# Refining a nanobody against Arabidopsis At3g17800

The target was the chloroplastic UV-B-induced protein At3g17800 of Arabidopsis thaliana. Its binding site combined a helical surface with neighboring loops and strands.

Target sequence: ASSASNDASSGSSPKPIAPLQLQSPAGQFLSQILVSHPHLVPAAVEQQLEQLQTDRDSQGQNKDSASVPGTDIVLYRRIAELKENERRRTLEEILYALVVQKFMEANVSLVPSVSPSSDPSGRVDTWPTKVEKLERLHSPEMYEMIHNHLALILGSRMGDLNSVAQISKLRVGQVYAASVMYGYFLKRVDQRFQLEKTMKILPGGSDESKTSVEQAEGTATYQAAVSSHPEVGAFAGGVSAKGFGSEIKPSRLRSYVMSFDAETLQRYATIRSREAVGIIEKHTEALFGKPEIVITPEGTVDSSKDEQIKISFGGMKRLVLEAVTFGSFLWDVESHVDARYHFVLN

Starting nanobody: EVQLVESGGGLVKPGGSLRLSCAASGFTFSDYAAAWFRQAPGKEREFVSAISSGGSTTYADSVKGRFTISRDNAKNSLYLQMNSLRAEDTAVYYCAAYKLGYLSTYDSWGQGTLVTVSS

The predicted pose of the binder on its target:
């Protein structure tokens, strides 16, 4: 084949700054700025959003002209669908570029892919295990929740981060994506909590973390979390309730969230835009690969390949902290963009 | 908007053939696995055939050797060639598309097309 013609092997590409490669014209433009002049990304985004607004205004006028009965109504609808799909892709890539820029400002490198290295151990986690920069990006109250999330995922191995597990790559990706969603949720709640704390209008006892009620809630919270995140049990390899009870700490933000009615909780737990959901999926796909699927005769989807990877618990901790931070940044970025170009339906 | 629209159903005599089509729009069809299901009156919906995004096929035992599933990703279309039709093949046939994501399984269903096998 052509392997003998690869005489330019010394020209290996630099490590990418993010796992997802942007395909839209706006995304490719922003990717170049991210590499060369990352401080200019916000201004470049404003320019792209103004262009999107101009395009939307022009398309609205054209729709009115194209509503003449009995002519190319099907063609006009098809063209409008194509333009809407391109606008959505552009917004997704703007959101992603802004999240990547926030990681660069924090001096935190994103993991570029999860694949076996040339390392003799075969482990996928060649990235550093020190996570202080990631931990410091969150309010103290938010970090309390993140710590408990890590305890649920890592179990008794919170204190033995050098241990290595062999586990499904698909399941690690699912935990990563769930952790992105959790970070998005936590940031949304934390912003409300910090405002109410500053205004001294918090519900009773939310700022007091060491009451006996908080100890009981901490145990109940762990049981509820395990029930809602079955992937957590798979990572911990048969989690013991005795071991986890000692590592789950009371949390001020958890107490605050318990004051929400079910409707409010569901609303806060939902990603607001299709574009943000799309970026979580695409980013996670870029890290972990696209699952190969089989439809069972019962109509359910299953993976046709169960690729296993070796990863240390420290490497897993680093991935989960990155995922939560990504979700936290995504909430901020989504809100920022929506204020300038309305696209959120929720 | 995600849409699947079936066509090609109708009345056919036992031993005859029909070709069902399903047109997909509003999503990237090549990323999805796709399937045909059917529902006879008074019965539960049952699996007929599936084709993965990579082209691997699966068939229910009752249709193996008689039905052939195929896809044309350039036309965003799914097909079911039904040969040697029998009275028990009479049903509404549904097109479905599935994507396994990291956050969710994404699925879409058509409205169905009626196939009647009768002399």
């Amino acid at each position: 084949a052509s392997s003998a013609s690869n005489d330019a092997s010394s020209g290996s590409s630099p490590k990418p700054i993010a796992p997802l490669q942007l395909q839209s014209p706006a995304g490719q433009f922003l990717s170049q700025i991210l590499v060369s002049h990352p401080h200019l990304v916000p201004a470049a985004v404003e320019q792209q959003l103004e262009q999107l607004q101009t395009d939307r205004d022009s398309q609205g006028q054209n729709k009115d002209s194209a509503s003449v009965p009995g002519t190319d109504i099907v063609l006009y609808r098809r063209i409008a669908e194509l333009k809407e799909n391109e606008r959505r892709r552009t917004l997704e890539e703007i959101l992603y570029a802004l999240v990547v820029q926030k990681f660069m400002e924090a001096n935190v490198s994103l993991v570029p892919s999860v694949s076996p290295s040339s390392d003799p151990s075969g482990r996928v986690d060649t990235w550093p295990t020190k996570v202080e920069k990631l931990e410091r990006l969150h309010s103290p109250e938010m970090y309390e929740m993140i710590h408990n999330h890590l305890a649920l995922i890592l179990g008794s191995r919170m204190g033995d981060l050098n241990s290595v597990a062999q586990i499904s790559k698909l399941r690690v990706g699912q935990v990563y994506a769930a952790s992105v969603m959790y970070g998005y949720f936590l940031k949304r709640v934390d912003q409300r909590f910090q405002l109410e704390k500053t205004m001294k209008i918090l519900p009773g006892g939310s700022d007091e973390s060491k009451t006996s009620v908080e100890q009981a809630e901490g145990t109940a919270t762990y049981q509820a979390a395990v029930s809602s995140h079955p992937e957590v049990g798979a990572f911990a390899g048969g989690v013991s309730a005795k071991g986890f009870g000692s590592e789950i700490k009371p949390s001020r933000l958890r107490s605050y969230v318990m004051s929400f009615d079910a409707e409010t909780l569901q609303r806060y737990a939902t990603i607001r835009s299709r574009e943000a959901v799309g970026i979580i999926e695409k980013h996670t796909e870029a890290l972990f690969g696209k699952p190969e699927i089989v439809i069972t005769p019962e109509g359910t989807v299953d993976s046709s390949k169960d690729e296993q990877i070796k990863i240390s618990f420290g490497g897993m901790k680093r991935l989960v902290l990155e995922a939560v931070t990504f979700g936290s940044f995504l909430w901020d970025v989504e809100s920022h963009v929506d204020a300038r170009y309305h696209f959120v339906l929720n | 908007e995600v849409q699947l629209v079936e066509s090609g159903g109708g009345l056919v005599k036992p031993g005859g053939s029909l070709r069902l089509s399903c047109a997909a729009s509003g999503f990237t069809f090549s990323d999805y696995a796709a399937a045909w299901f059917r529902q006879a009156p008074g019965k539960e919906r049952e699996f007929v055939s599936a084709i993965s995004s990579g082209g691997s096929t699966t068939y229910a035992d009752s249709v193996k050797g008689r039905f052939t599933i195929s896809r044309d990703n350039a036309k965003n279309s799914l097909y079911l060639q039904m040969n040697s039709l029998r009275a028990e093949d009479t049903a509404v046939y549904y097109c479905a598309a599935y994507k396994l994501g990291y956050l969710s399984t994404y699925d879409s269903w058509g409205q169905g097309t009626l196939v009647t096998v009768s002399s």

Numbering is sequential along each chain, not an antibody scheme. Below, positions up to 119 belong to the binder and higher ones to the target. All structures and outcomes here are unverified predictions from a structural model.

Initially, the binder's CDR3 loop set Y102 and L103 against the target's helices, near the acidic E281 and E285. Other binder residues covered the nonpolar I293, I295, P297 and V301.

## Trial 1: A33M, Y98L, L103W

Together, A33M, Y98L and L103W were predicted to weaken binding and were discarded. In CDR3, L103 had nestled against A177, M181, I280 and E281. The bulkier tryptophan kept M181 but shifted toward A178, H229 and V232, suggesting a poor fit in leucine's place. Y98L also gave up close contact with I295 and V301, while M33 kept alanine's partners.

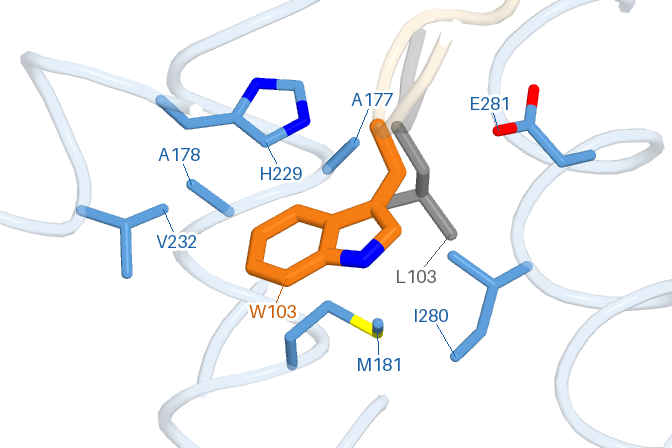
L103W, with the old side chain gray, the new one orange, and target residues including M181, H229 and I280 blue. The close-ups each come from a single predicted structure, whose polar contacts are dashed; some don't hold up in repeat predictions, and the text doesn't count them.

## Trial 2: T28D, A50G, S108H

With T28D, A50G and S108H, predicted association was on par with the starting design, which stayed in place. Positions 28 and 108 had no lasting target contact before or after. A50G removed a CDR2 methyl group from I295, with no evident net cost.

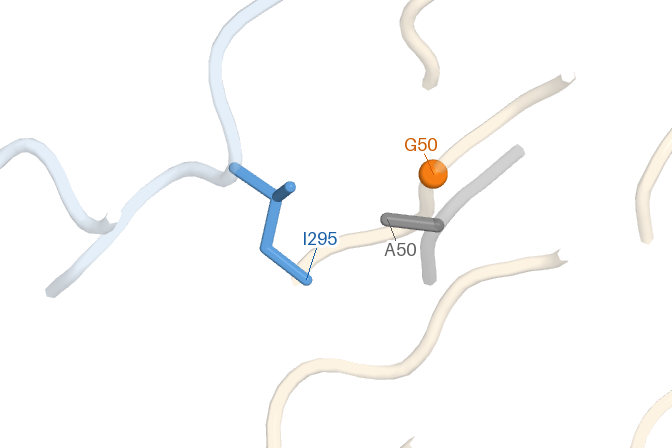
A50G beside the target's I295.

## Trial 3: Y102K, S104H

Y102K and S104H yielded a binder predicted to grip about as firmly as the starting design, and neither swap was kept. Lysine retained tyrosine's contacts with L170, G173 and T284 but lost others, including F288 and P291. New hydrogen bonds, from the H104 backbone to E231 and E281 and from CDR2 to E292, may have compensated.

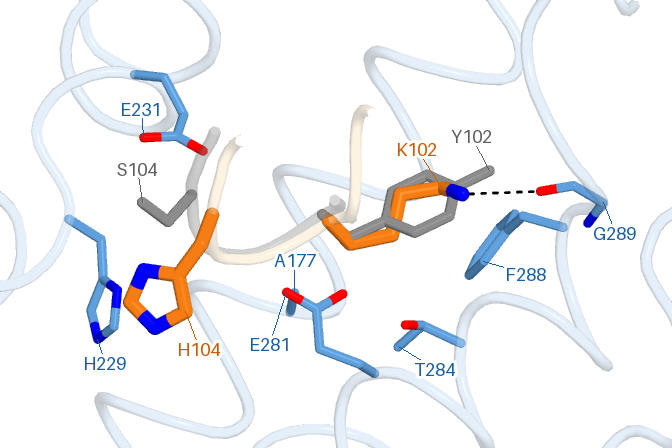
Y102K and S104H among target residues including E231, E281, T284 and F288.

## Trial 4: A34M, A35R, S52T, K99R, S108H

Affinity with A34M, A35R, S52T, K99R and S108H was estimated to be higher, making this the best design so far. In CDR1, R35 lay against I295, which alanine had only grazed, and the unchanged T58 gained a hydrogen bond to that residue's backbone. R99 preserved the salt bridge to E285, while M34, T52 and H108 made no persistent contact. Arginine's long hydrocarbon stem plausibly suited the isoleucine, though no single swap could be credited.

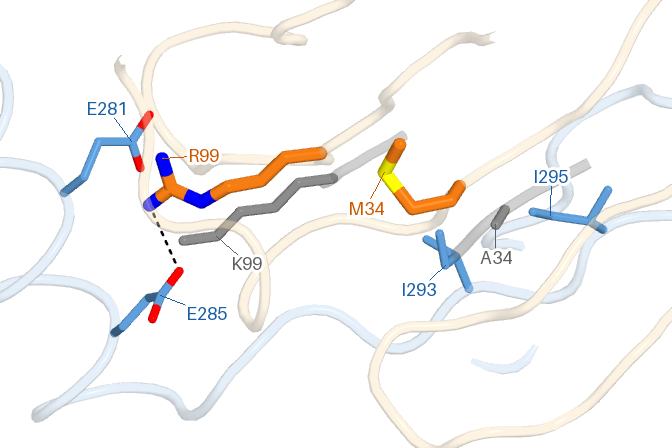
K99R and A34M with the target's E281, E285, I293 and I295.

## Trial 5: A33F, R99N, L103M

A33F, R99N and L103M were predicted to weaken binding greatly and were dropped. The binder could not be placed reliably, so its new contacts were unknown. Neutral asparagine could not replace R99's salt bridge to E285, phenylalanine may have crowded I293 and I295, and methionine may have fitted the helices less well than leucine.

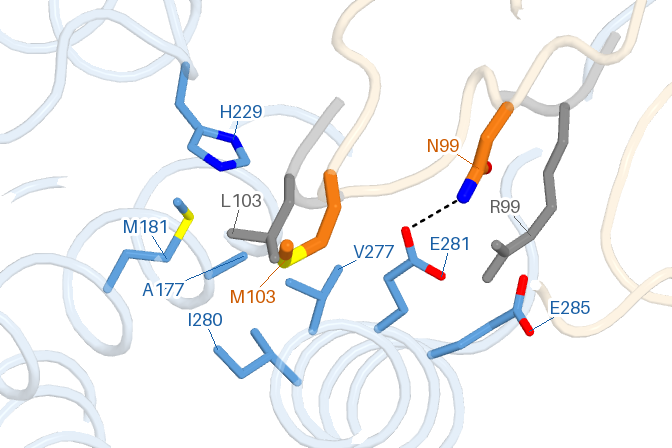
L103M and R99N with target residues including A177, M181, I280 and E285.

## Trial 6: M34A, A50G, S104P

For the binder carrying M34A, A50G and S104P, modelled association was disfavored relative to the best design so far, and the set was rejected. S104 had only brushed E281, but with proline there, the backbones of Y102 and L103 lost their hydrogen bonds to that glutamate. Proline's rigid ring may have distorted CDR3, outweighing gains such as a salt bridge from R99 to E281.

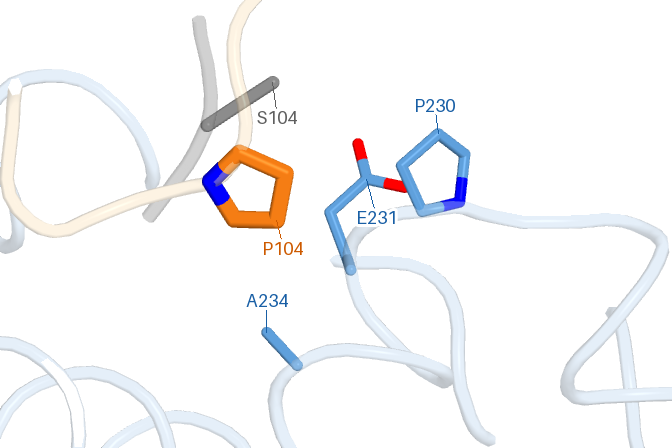
S104P with the target's P230, E231 and A234.

## Trial 7: A33T, M34A, A50G

A33T, M34A and A50G yielded a binder expected to grip slightly more firmly, and all were carried forward. T33 and T52 settled against I295 as position 50 drew away, and R35 traded its I295 contact for a hydrogen bond to the G299 backbone. Trial 6 shared M34A and A50G, so the difference lay in adding T33, avoiding P104, or both.

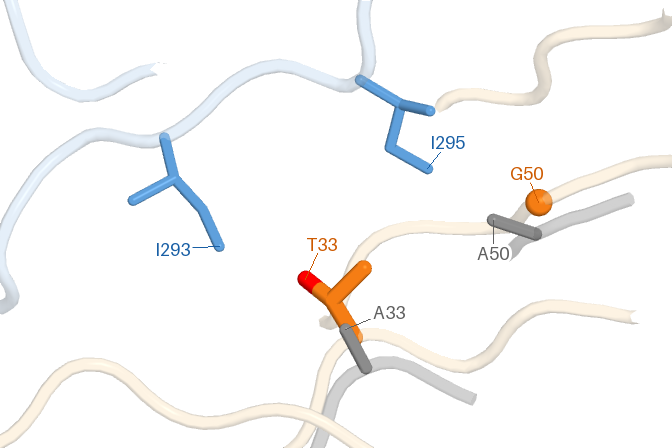
A33T and A50G beside the target's I293 and I295.

## Trial 8: D31E, L103Y

The affinity of the D31E and L103Y variant was estimated to be far lower than that of the best design so far, and it was discarded. No dependable bound structure emerged. Tyrosine may have been too large and polar for leucine's place by A177, M181 and I280. Lengthening D31 could also have disturbed its salt bridge to K290.

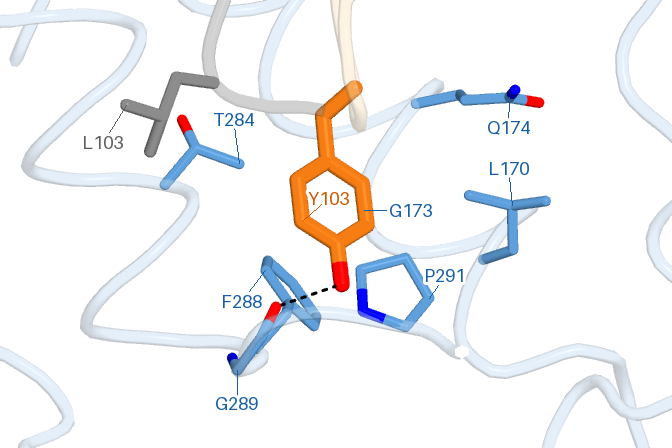
L103Y, with the old binder laid onto the new pose, near target residues including L170, T284 and F288.

## Trial 9: T33A, A97T, T105Y

T33A, A97T and T105Y had no appreciable effect on predicted binding, so the set was not adopted. Alanine loosened position 33's hold on I295, but R35 regained contact there. Neither T97 nor Y105 steadily engaged the target, and the unchanged Y106 lost its hydrogen bond to E281. Gains and losses may have cancelled.

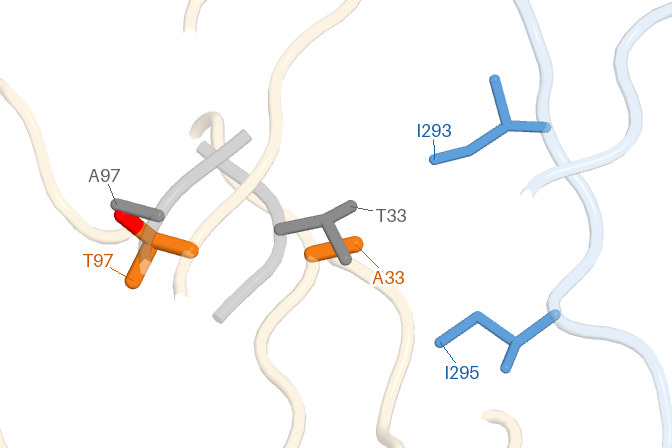
T33A and A97T with the target's I293 and I295.

## Trial 10: T33K, R35K, L103Y

With T33K, R35K and L103Y, computed association was strongly disfavored, and the swaps were dropped. The binder's placement was too uncertain to read contacts from. T33 had rested on the nonpolar I295, probably an awkward neighbor for a new charge, and R35 had bonded to the G299 backbone. Another steep decline involving L103Y cast suspicion on that swap without isolating it.

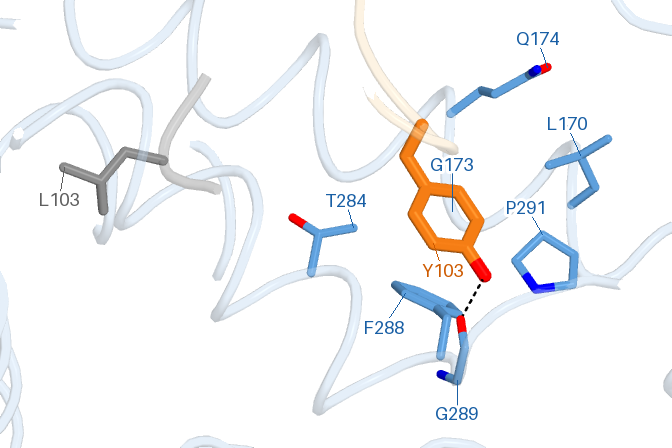
L103Y, with the old binder overlaid on the new pose, amid target residues including G173, Q174 and P291.

## Trial 11: T33A, L100I

T33A and L100I yielded a binder predicted to hold about as firmly as the best design so far, which remained that of trial 7. Isoleucine, branching closer to the backbone, kept P291 and I293 but no longer reached L170. Contact with I295 again passed from position 33 to R35, and a new salt bridge from R99 to E281 may have offset the losses.

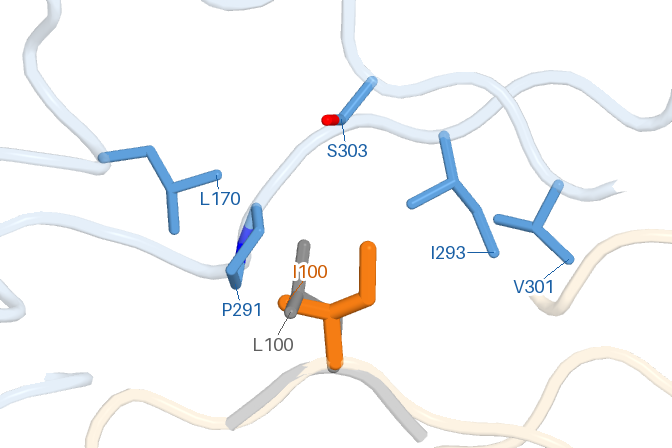
L100I with target residues including L170, P291 and I293.

## Trial 12: T33A, A97T, G101V

Affinity with T33A, A97T and G101V was estimated to be slightly higher, giving a new best design so far. Valine pressed against E281, which glycine had scarcely reached, although the Y102 and L103 backbones lost their hydrogen bonds to it. R35 regained I295, and F47 regained P297. Since T33A and A97T also appeared in the neutral trial 9, G101V was the likeliest contributor, but T105Y clouded that comparison.

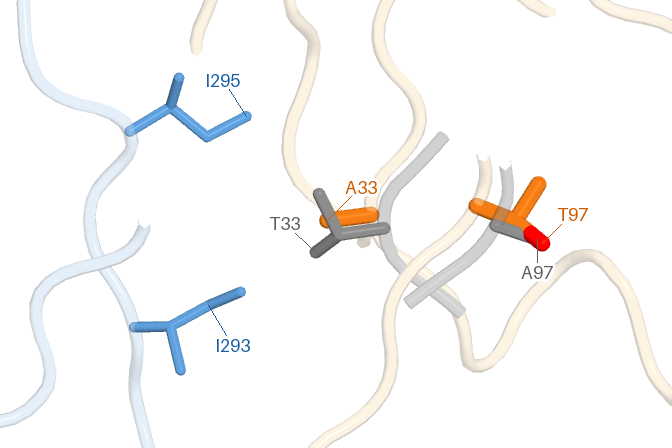
T33A and A97T shown with I293 and I295 of the target.

## Trial 13: V101T, S104R, T105D, D107E

V101T, S104R, T105D and D107E were predicted to improve binding and were kept. Threonine, shaped like valine but bearing a hydroxyl, stayed against E281 and added a hydrogen bond to it. R104 lightly touched M181, V277 and E281, where its positive charge may have helped. D105 and E107 had no stable target partners, and the swaps' contributions could not be separated.

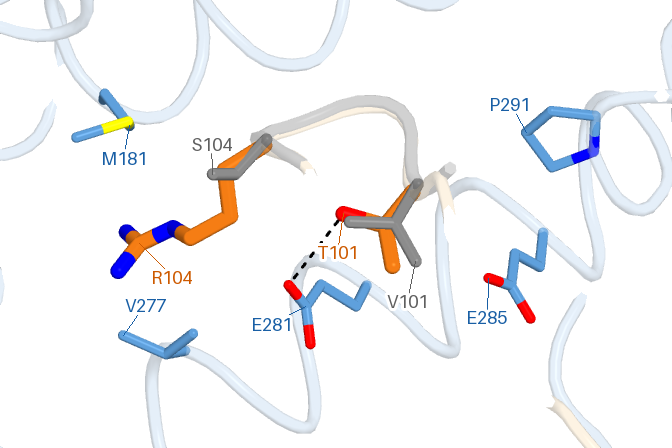
V101T and S104R with target residues including M181, V277 and E281.

## Trial 14: D105E, E107D

With D105E and E107D, predicted association was on par with the best design so far, which was retained. Both swaps preserved negative charge at positions without lasting target contact, probably leaving side-chain length little to influence.

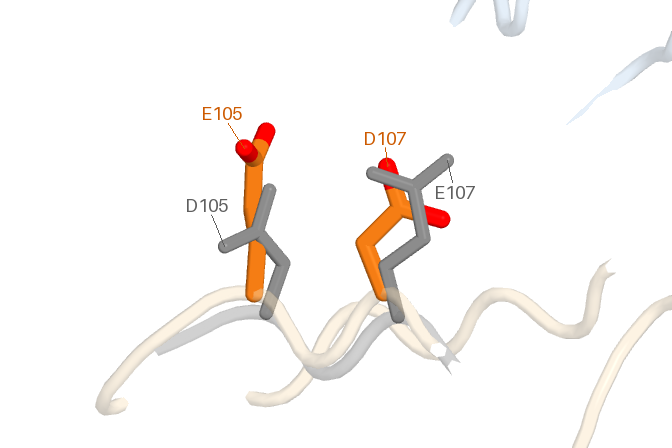
D105E and E107D, with no target residue close enough to draw.

## The final design

The overall best came from trial 13. It was predicted to bind far better than the start, with a confidently modelled interface. Its net swaps were A35R, A50G, S52T, A97T, K99R, G101T, S104R, T105D, D107E and S108H.

Final sequence: EVQLVESGGGLVKPGGSLRLSCAASGFTFSDYAARWFRQAPGKEREFVSGITSGGSTTYADSVKGRFTISRDNAKNSLYLQMNSLRAEDTAVYYCATYRLTYLRDYEHWGQGTLVTVSS

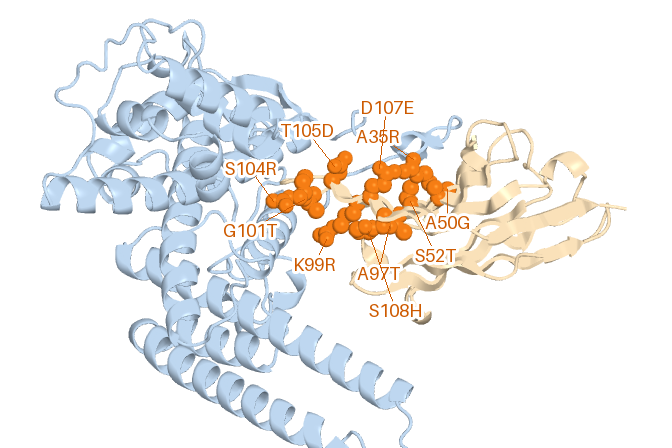
The whole final complex, with the target pale blue, the binder pale orange, and side chains that differ from the start as orange spheres.

## What this target wants from a binder

On the helices, the predictions favored leucine at binder position 103, against A177, M181 and I280, and a long or aromatic side chain at 102. On the loops and strands, they favored nonpolar contact: Y98 and L100 on I293, and R35, F47, T52 and T58 around I295. The target's charges were best met by complementary partners, with D31 facing K290, R99 facing E285, and the hydroxyls of T101 and Y106 bonding to E281.

The predictions argued against replacing L103, removing the positive charge at 99, putting a large residue at 33, or introducing proline at 104. Each warning came from combined swaps, so none was established for one position alone.